# Shaping a minibinder against a Panacea domain protein

The target is an antitoxin SocA-like Panacea domain-containing protein, or possibly one domain of it. Its binding site spans several helices and their neighboring loops, mixing aromatic surfaces with polar and positively charged groups.

Target sequence: MTYSALEVARYIIHHEAQQGRTVSNLRLQKLLYFVQAQFAVNATNGQPCFKDRMEAWDFGPVVPVVYREYKYYGSAVIPYDNCAQASISTRDRALIDAMLDYCAKYSTTALVRITHAQAPWKDAYRNGFNNEITPEAIRLYFGRS

Starting minibinder, 74 residues: MERRFLGGLTEEEVRRQGGPPIEENPKDAIIDEIVDAYFALAEFAFGRFGPSAREESLTFLELLALVEAALAAQ

All structures and binding outcomes here are computer predictions, not measurements.

In the starting model, binder helix 1 and its flanking loops lie along the target's Y102, Y106 and I114. Helix 2 runs from the target's T109 past F59 toward W57 and Y67, while helix 4 meets the target's F59 and R113. Each variant is compared with the parent, meaning the best design so far.

## Along helix 2

Q: Does the F39W+G47E variant gain or lose affinity compared with the starting design?

A: It is predicted to gain affinity. On helix 2, the binder's F39 rests against the target's L26, W57, F59 and Y67. The larger tryptophan keeps these neighbors and also reaches N25. Farther along, G47 has no lasting contact, whereas glutamate hydrogen-bonds to the target's Y67 and forms a salt bridge with its K71. A salt bridge from binder E11 to target K105 is lost. Either change could explain the gain, and both are carried forward.

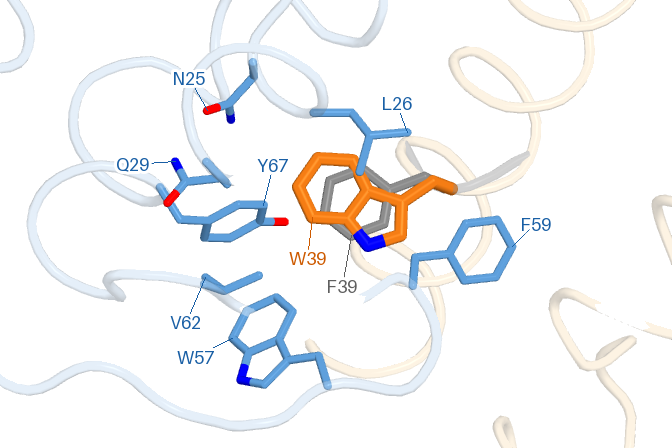
F39W, with the old side chain in gray, the new in orange, and target residues including N25, L26, W57, F59 and Y67 in blue. Here and below, any dashes link polar atoms that lie close in one sampled model; only those that persist from model to model count as bonds in the text.

Q: Would D28A tighten or loosen the grip on the target?

A: Tighten it, by a large predicted margin. D28, on helix 2, has no steady partner, and alanine only grazes the target's S107. The binder shifts, however: its E11 now hydrogen-bonds to target Y102, and its V14 and Q17 meet target Y106 and I114, while its P20 leaves target R113. Perhaps removing an unpaired charge, which is costly to shield from water, lets the binder settle better. This variant becomes the parent.

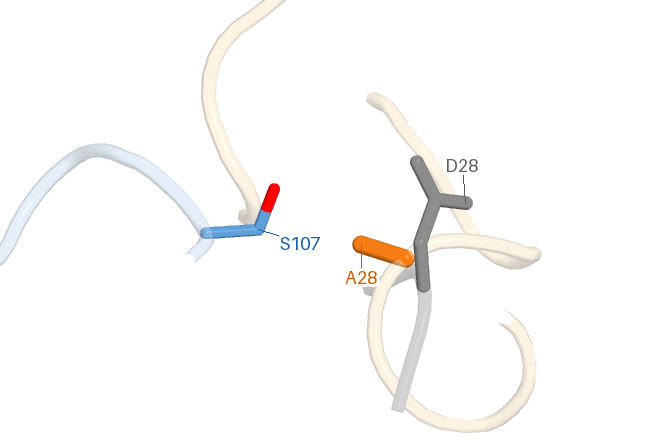
D28A beside the target's S107.

## Helix 1, the N-terminal loop and position 36

Q: We need a binder at least as good as the parent. Does G18Q+D36N clear that bar?

A: No, it is predicted to fall short. G18, on helix 1, lies just within reach of the target's A110, R113 and I114. Glutamine adds a hydrogen bond to R113, but the binder's L6 and E11 lose target Y102, and its Q17 loses I114. On helix 2, N36 keeps the aspartate's hydrogen bond to target S24 and its contact with L26. The contacts cast suspicion on position 18, though the two changes are not separated.

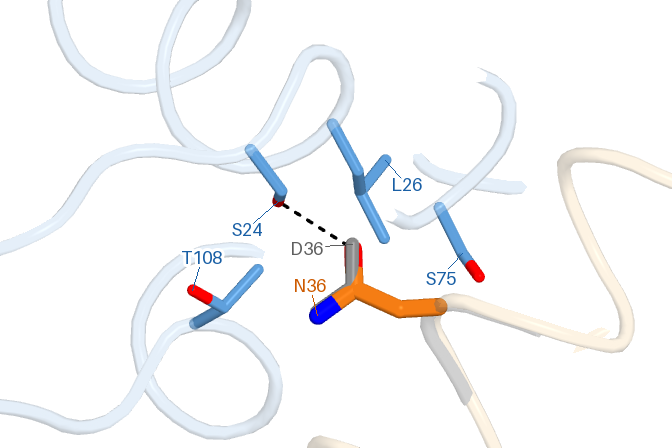
D36N among the target's S24, L26, S75 and T108.

Q: Is affinity gained or lost with L6V+R54Y?

A: Neither; predicted affinity is conserved. In the binder's N-terminal loop, L6 touches the target's F34, M99 and Y102. Valine keeps M99 and trades the others for A37, V41 and F142, another nonpolar set. On helix 3, Y54 gives up the arginine's contact with target F129, while binder Q17 gains hydrogen bonds to target Q118 and Y141. These exchanges may cancel, and the parent stays.

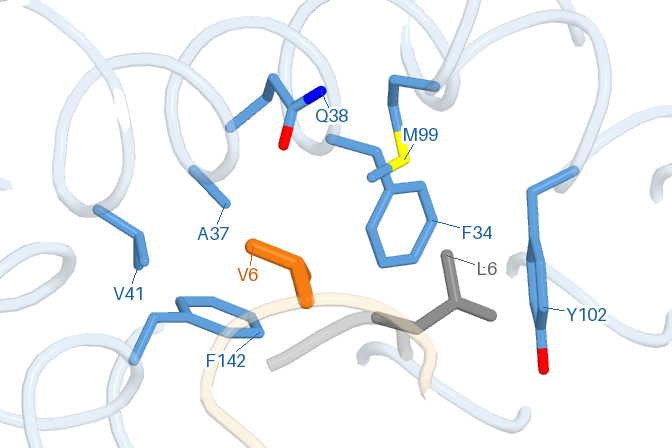
L6V with the target's F34, A37, V41, M99, Y102 and F142.

Q: Does G18F alone make the grip tighter or looser?

A: Looser, the model says. The ring lies against the target's R113 and I114, which glycine only brushes. Yet binder Q17 loses target I114 and A117, and binder E11 loses its hydrogen bond to target Y106. New contacts from binder F5 to target Q38 and M99 do not make up the difference. Glycine probably lets helix 1 sit close, so a side chain here makes contacts at its neighbors' expense.

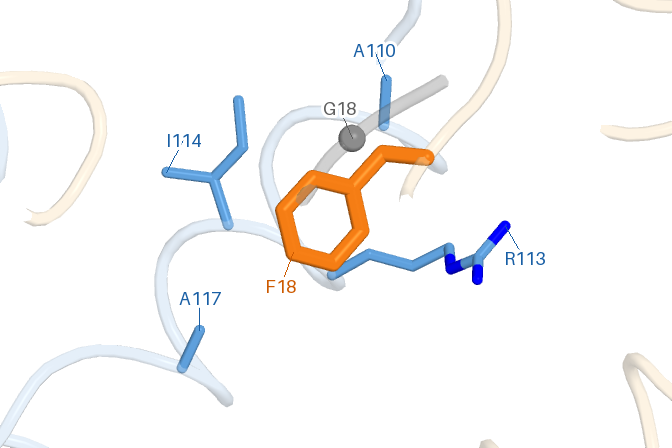
G18F near the target's A110, R113, I114 and A117.

Q: Does G18Y+D36V measure up to the parent?

A: No, its predicted binding is weaker. Tyrosine meets the target's R113 and I114 as phenylalanine does, and the binder's F5, E11 and Q17 lose their links to target Y102, Y106 and I114, respectively. V36 touches target L26 and S75 but cannot hydrogen-bond to S24. The resemblance to G18F suggests that the ring alone could account for the loss.

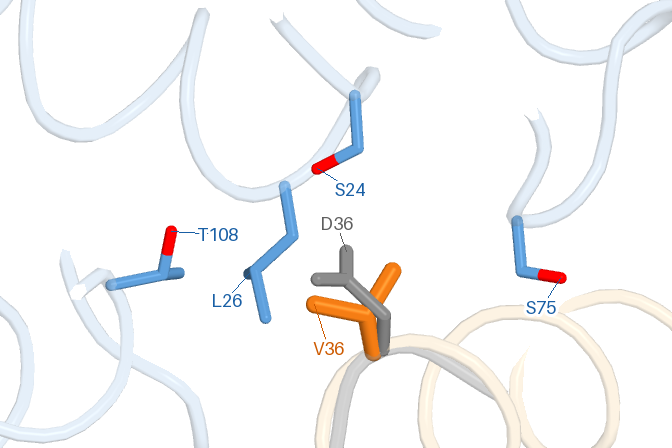
D36V with the target's S24, L26, S75 and T108.

Q: Does G7N+I31L raise or lower affinity?

A: Neither; computed affinity holds. The binder's loop residue G7 skims target F142, whereas asparagine rests on V41. On helix 2, leucine makes less contact with target T109 than I31 does. Binder Q17 again picks up hydrogen bonds to target Q118 and Y141, with no net benefit.

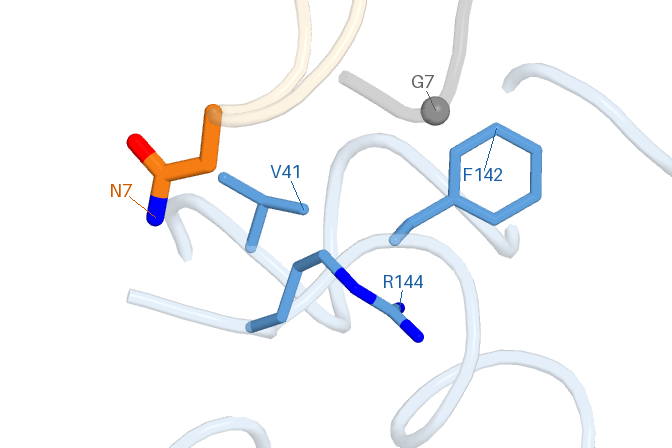
G7N near the target's V41, F142 and R144, with the old binder superimposed on the new pose.

Q: Would R15I+G18W strengthen or weaken the hold?

A: Weaken it, by prediction. On helix 1, I15 loses the arginine's faint contact with target Y106. Tryptophan reaches far beyond glycine, to the target's F34, Y102 and Y106 as well as I114. But binder E11 loses its hydrogen bonds to both tyrosines, and Q17 loses target I114. Bulk at position 18 again seems to unsettle the helix, despite a new salt bridge from binder E68 to target R113, although R15I may contribute.

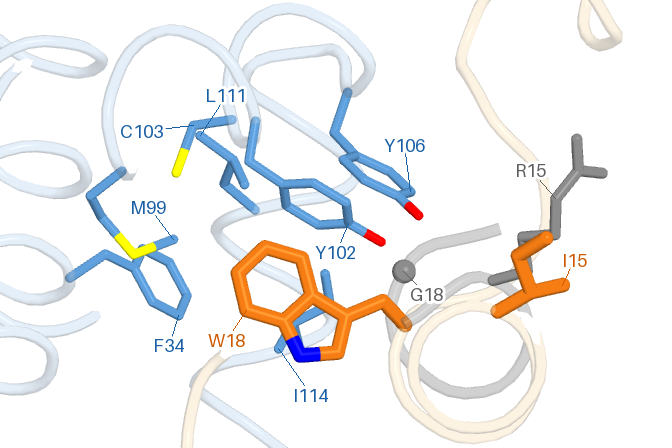
R15I+G18W with the target's F34, Y102, Y106 and I114, the old binder overlaid on the new pose.

Q: Is F5M at least as good as the parent?

A: Yes, it is predicted to match it. F5, in the binder's N-terminal loop, leans on target Y102, and methionine does the same. A flexible nonpolar chain apparently serves as well as a ring. A tie leaves the parent in place.

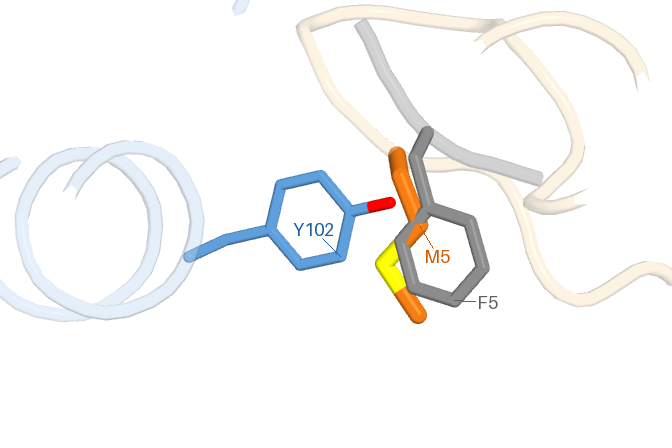
F5M beside the target's Y102.

Q: And does F5L gain or lose affinity?

A: Neither; modelled affinity is about the same. Leucine makes only glancing contact with target Y102, so the fuller contact of phenylalanine or methionine probably contributes little.

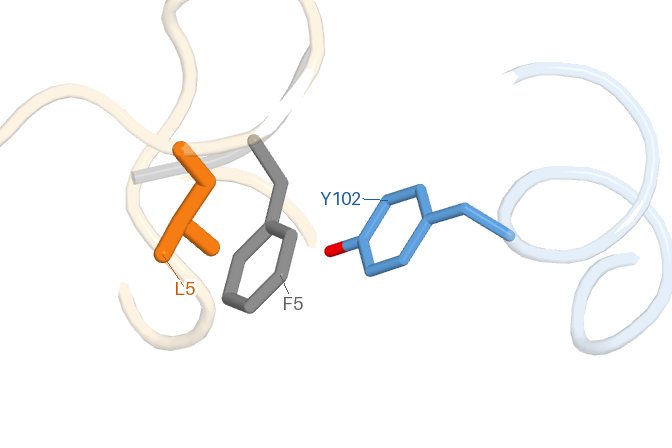
F5L beside the target's Y102.

## The two flanks of the interface

Q: Would F44I tighten or loosen the grip?

A: Likely neither, according to the prediction. F44, on helix 2, hardly reaches target Y67, and isoleucine has no steady contact. Binder E47 lies less snugly against Y67, and binder F60 loses its hold on target D58, including a backbone hydrogen bond, without evident cost. Position 44 appears peripheral.

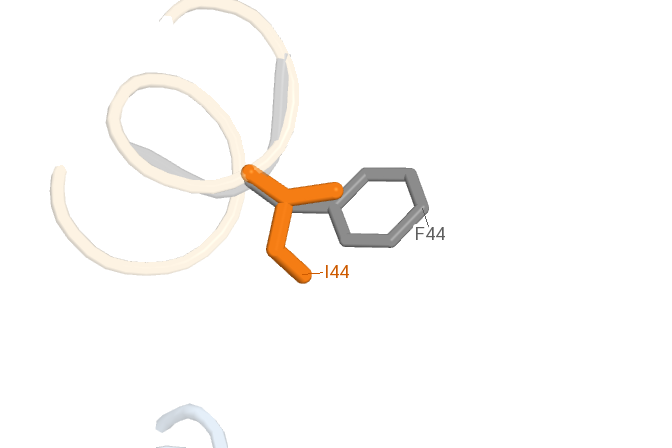
F44I, with no target residue near enough to draw.

Q: Does L6P+R16K meet the parent's standard?

A: Yes, the two are level in the model. Like valine, proline at position 6 keeps target M99 and leaves F34 and Y102, here for A37, Q38 and F142. The loop seems able to rest in more than one way. Neither arginine nor lysine at position 16 of helix 1 engages the target, and binder Q17 again bonds to target Q118 and Y141.

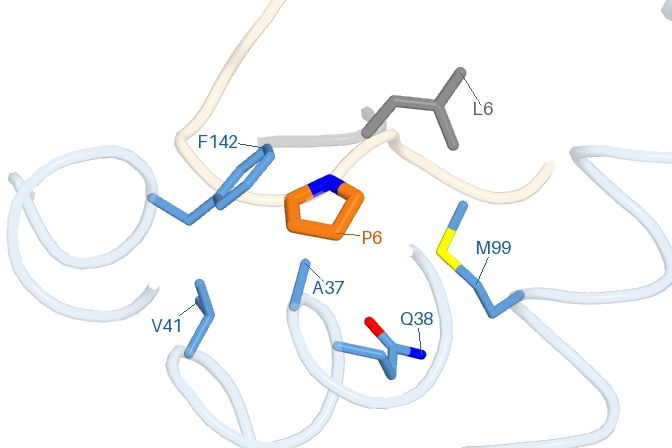
L6P among the target's A37, Q38, M99 and F142, with the old binder superimposed on the new pose.

Q: Does Q17I+G18F gain or lose affinity against the parent?

A: Neither; affinity is predicted to be conserved, though the pose changes. Q17 lies on the target's I114 and A117, whereas isoleucine meets F34, V41, M99 and F142 and makes a backbone hydrogen bond to Q118. F18 now sits among target F34, M99, Y102, C103 and Y106. Binder L9 replaces F5 and L6 on target Y102, and binder E12 and E13 find target R144 and N42. Since G18F alone is unfavorable, Q17I appears to compensate, perhaps by supporting a different hydrophobic fit.

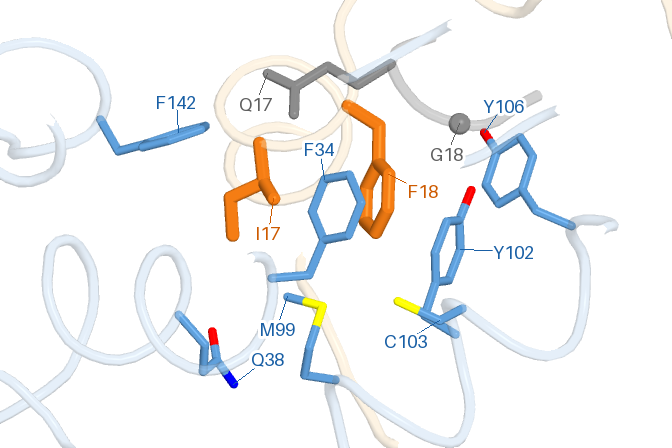
Q17I+G18F with the target's F34, M99, Y102, Y106 and F142, the old binder overlaid on the new pose.

## The middle of helix 2 and the binder's loops

Q: Would F5M+D36T make the hold firmer or weaker?

A: Neither is expected. Methionine again stands in for F5 against target Y102. T36 keeps target L26 and adds S75, but loses the aspartate's hydrogen bond to S24. Because F5M alone is neutral, that bond and the charge at position 36 both look dispensable.

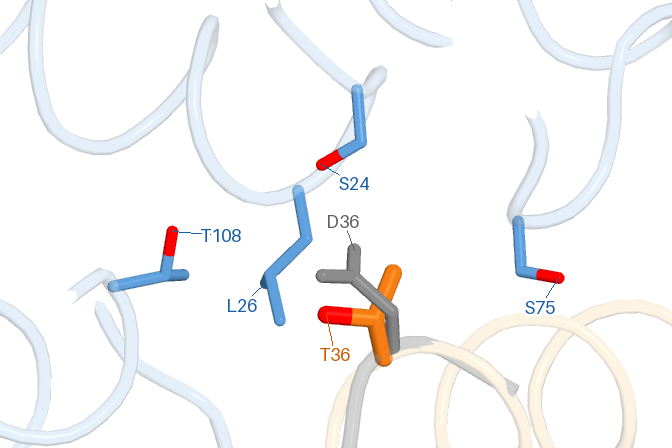
D36T among the target's S24, L26, S75 and T108.

Q: Does D32K+L58Y clear the bar set by the parent?

A: No, it is predicted to fall far short. In the parent, D32 on helix 2 nestles against target S107 and T108, hydrogen-bonding to the backbone of T108 and T109 and to the T109 side chain. The binder's loop residue L58 only brushes target D58 and F59. The variant cannot be placed reliably, so its contacts are unknown. Aspartate suits the exposed backbone NH groups at the start of a helix, and lysine's side chain cannot accept their hydrogen bonds. D32K is thus the likelier cause, though it is not tested alone.

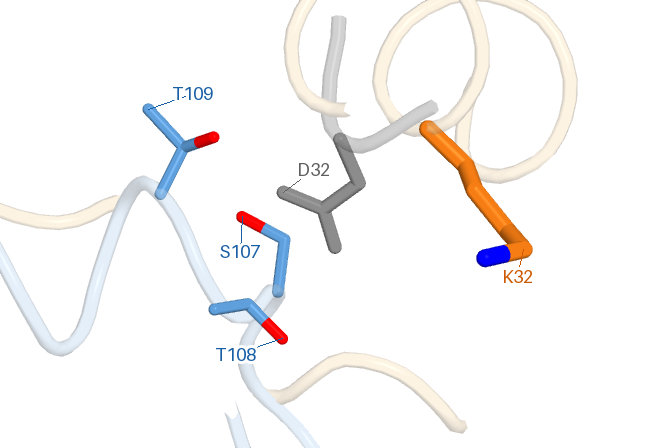
D32K at the target's S107, T108 and T109, with the variant superimposed on the parent's pose.

Q: Does affinity rise or fall with I22E+A40G?

A: Predicted affinity falls. In the loop after helix 1, I22 lies against the target's K105, Y106 and S107. Glutamate keeps the backbone hydrogen bond with K105, but otherwise touches only S107. On helix 2, glycine loses the alanine's contact with target G74 and S75. Both changes remove nonpolar contact, and glycine can also destabilize a helix, so either may be responsible.

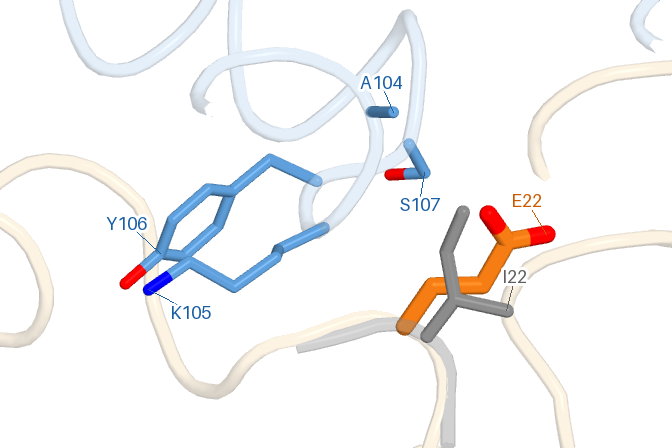
I22E beside the target's A104, K105, Y106 and S107.

Q: Would V35I tighten or loosen the grip?

A: Probably neither, in the model. Both side chains reach from helix 2 to target F59, and binder D36 gains contact with target S75. The extra carbon finds no new partner, which may explain the tie.

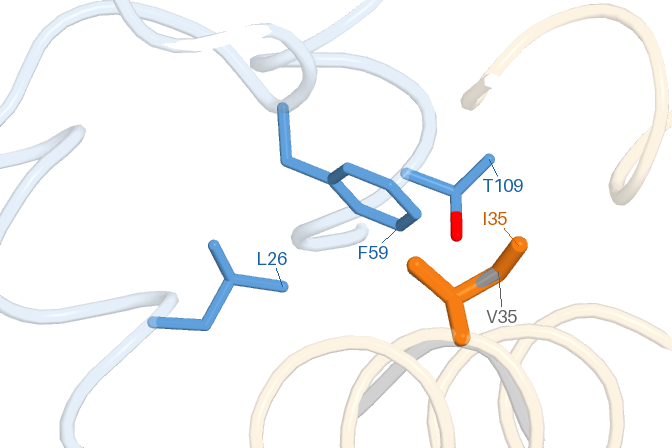
V35I with the target's L26, F59 and T109.

Q: Can A40S keep up with the parent?

A: Yes, its predicted binding matches. Serine preserves the alanine's contact with target G74 and S75, which glycine loses, suggesting that a small side chain suffices even when polar. Binder F60 again lets go of target D58 without apparent penalty.

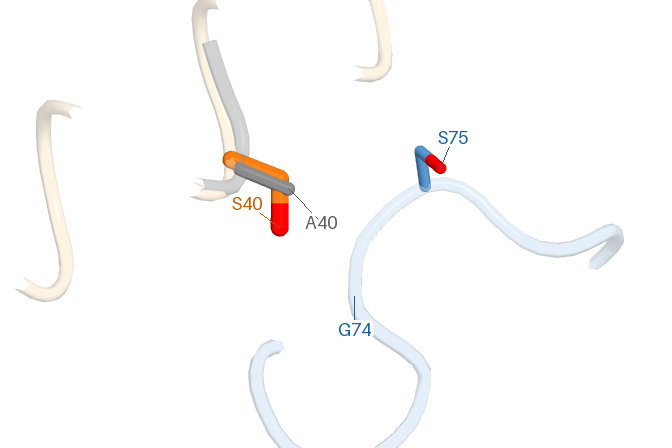
A40S against the target's G74 and S75.

## The whole interface

The best design overall is D28A+F39W+G47E, predicted to bind far better than the start, with a confidently modelled interface.

Its sequence: MERRFLGGLTEEEVRRQGGPPIEENPKAAIIDEIVDAYWALAEFAFERFGPSAREESLTFLELLALVEAALAAQ

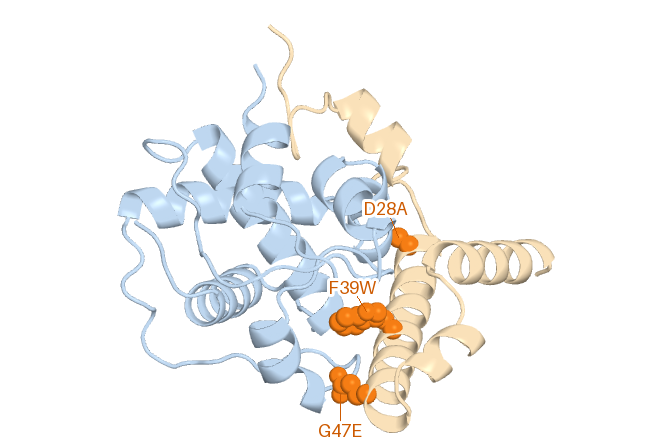
The final complex, with the target in pale blue, the binder in pale orange, and the side chains changed by D28A+F39W+G47E as orange spheres.

What does this target want? The predictions favor a binder anchored by helix 2, with aspartate at position 32 facing the target's T108 and T109, and small, uncharged alanine at 28. They favor W39 and E47 as a pair, putting a broad ring among the target's aromatics and an acid by its Y67 and K71. Position 35 takes valine or isoleucine, and 40 takes alanine or serine. The best model also keeps nonpolar I22 on target Y106, and Y38, F60, L63 and L64 around target F59 and T109, though those four are never varied.

On helix 1, the predictions favor keeping G18, along with the hydrogen bonds from E11 to the target's tyrosines. Binder positions 5, 6, 7 and 44 tolerate the substitutions tried, and 36 accepts threonine. The changes to avoid are bulk at 18 without a compensating neighbor, I22E+A40G and, above all, D32K+L58Y.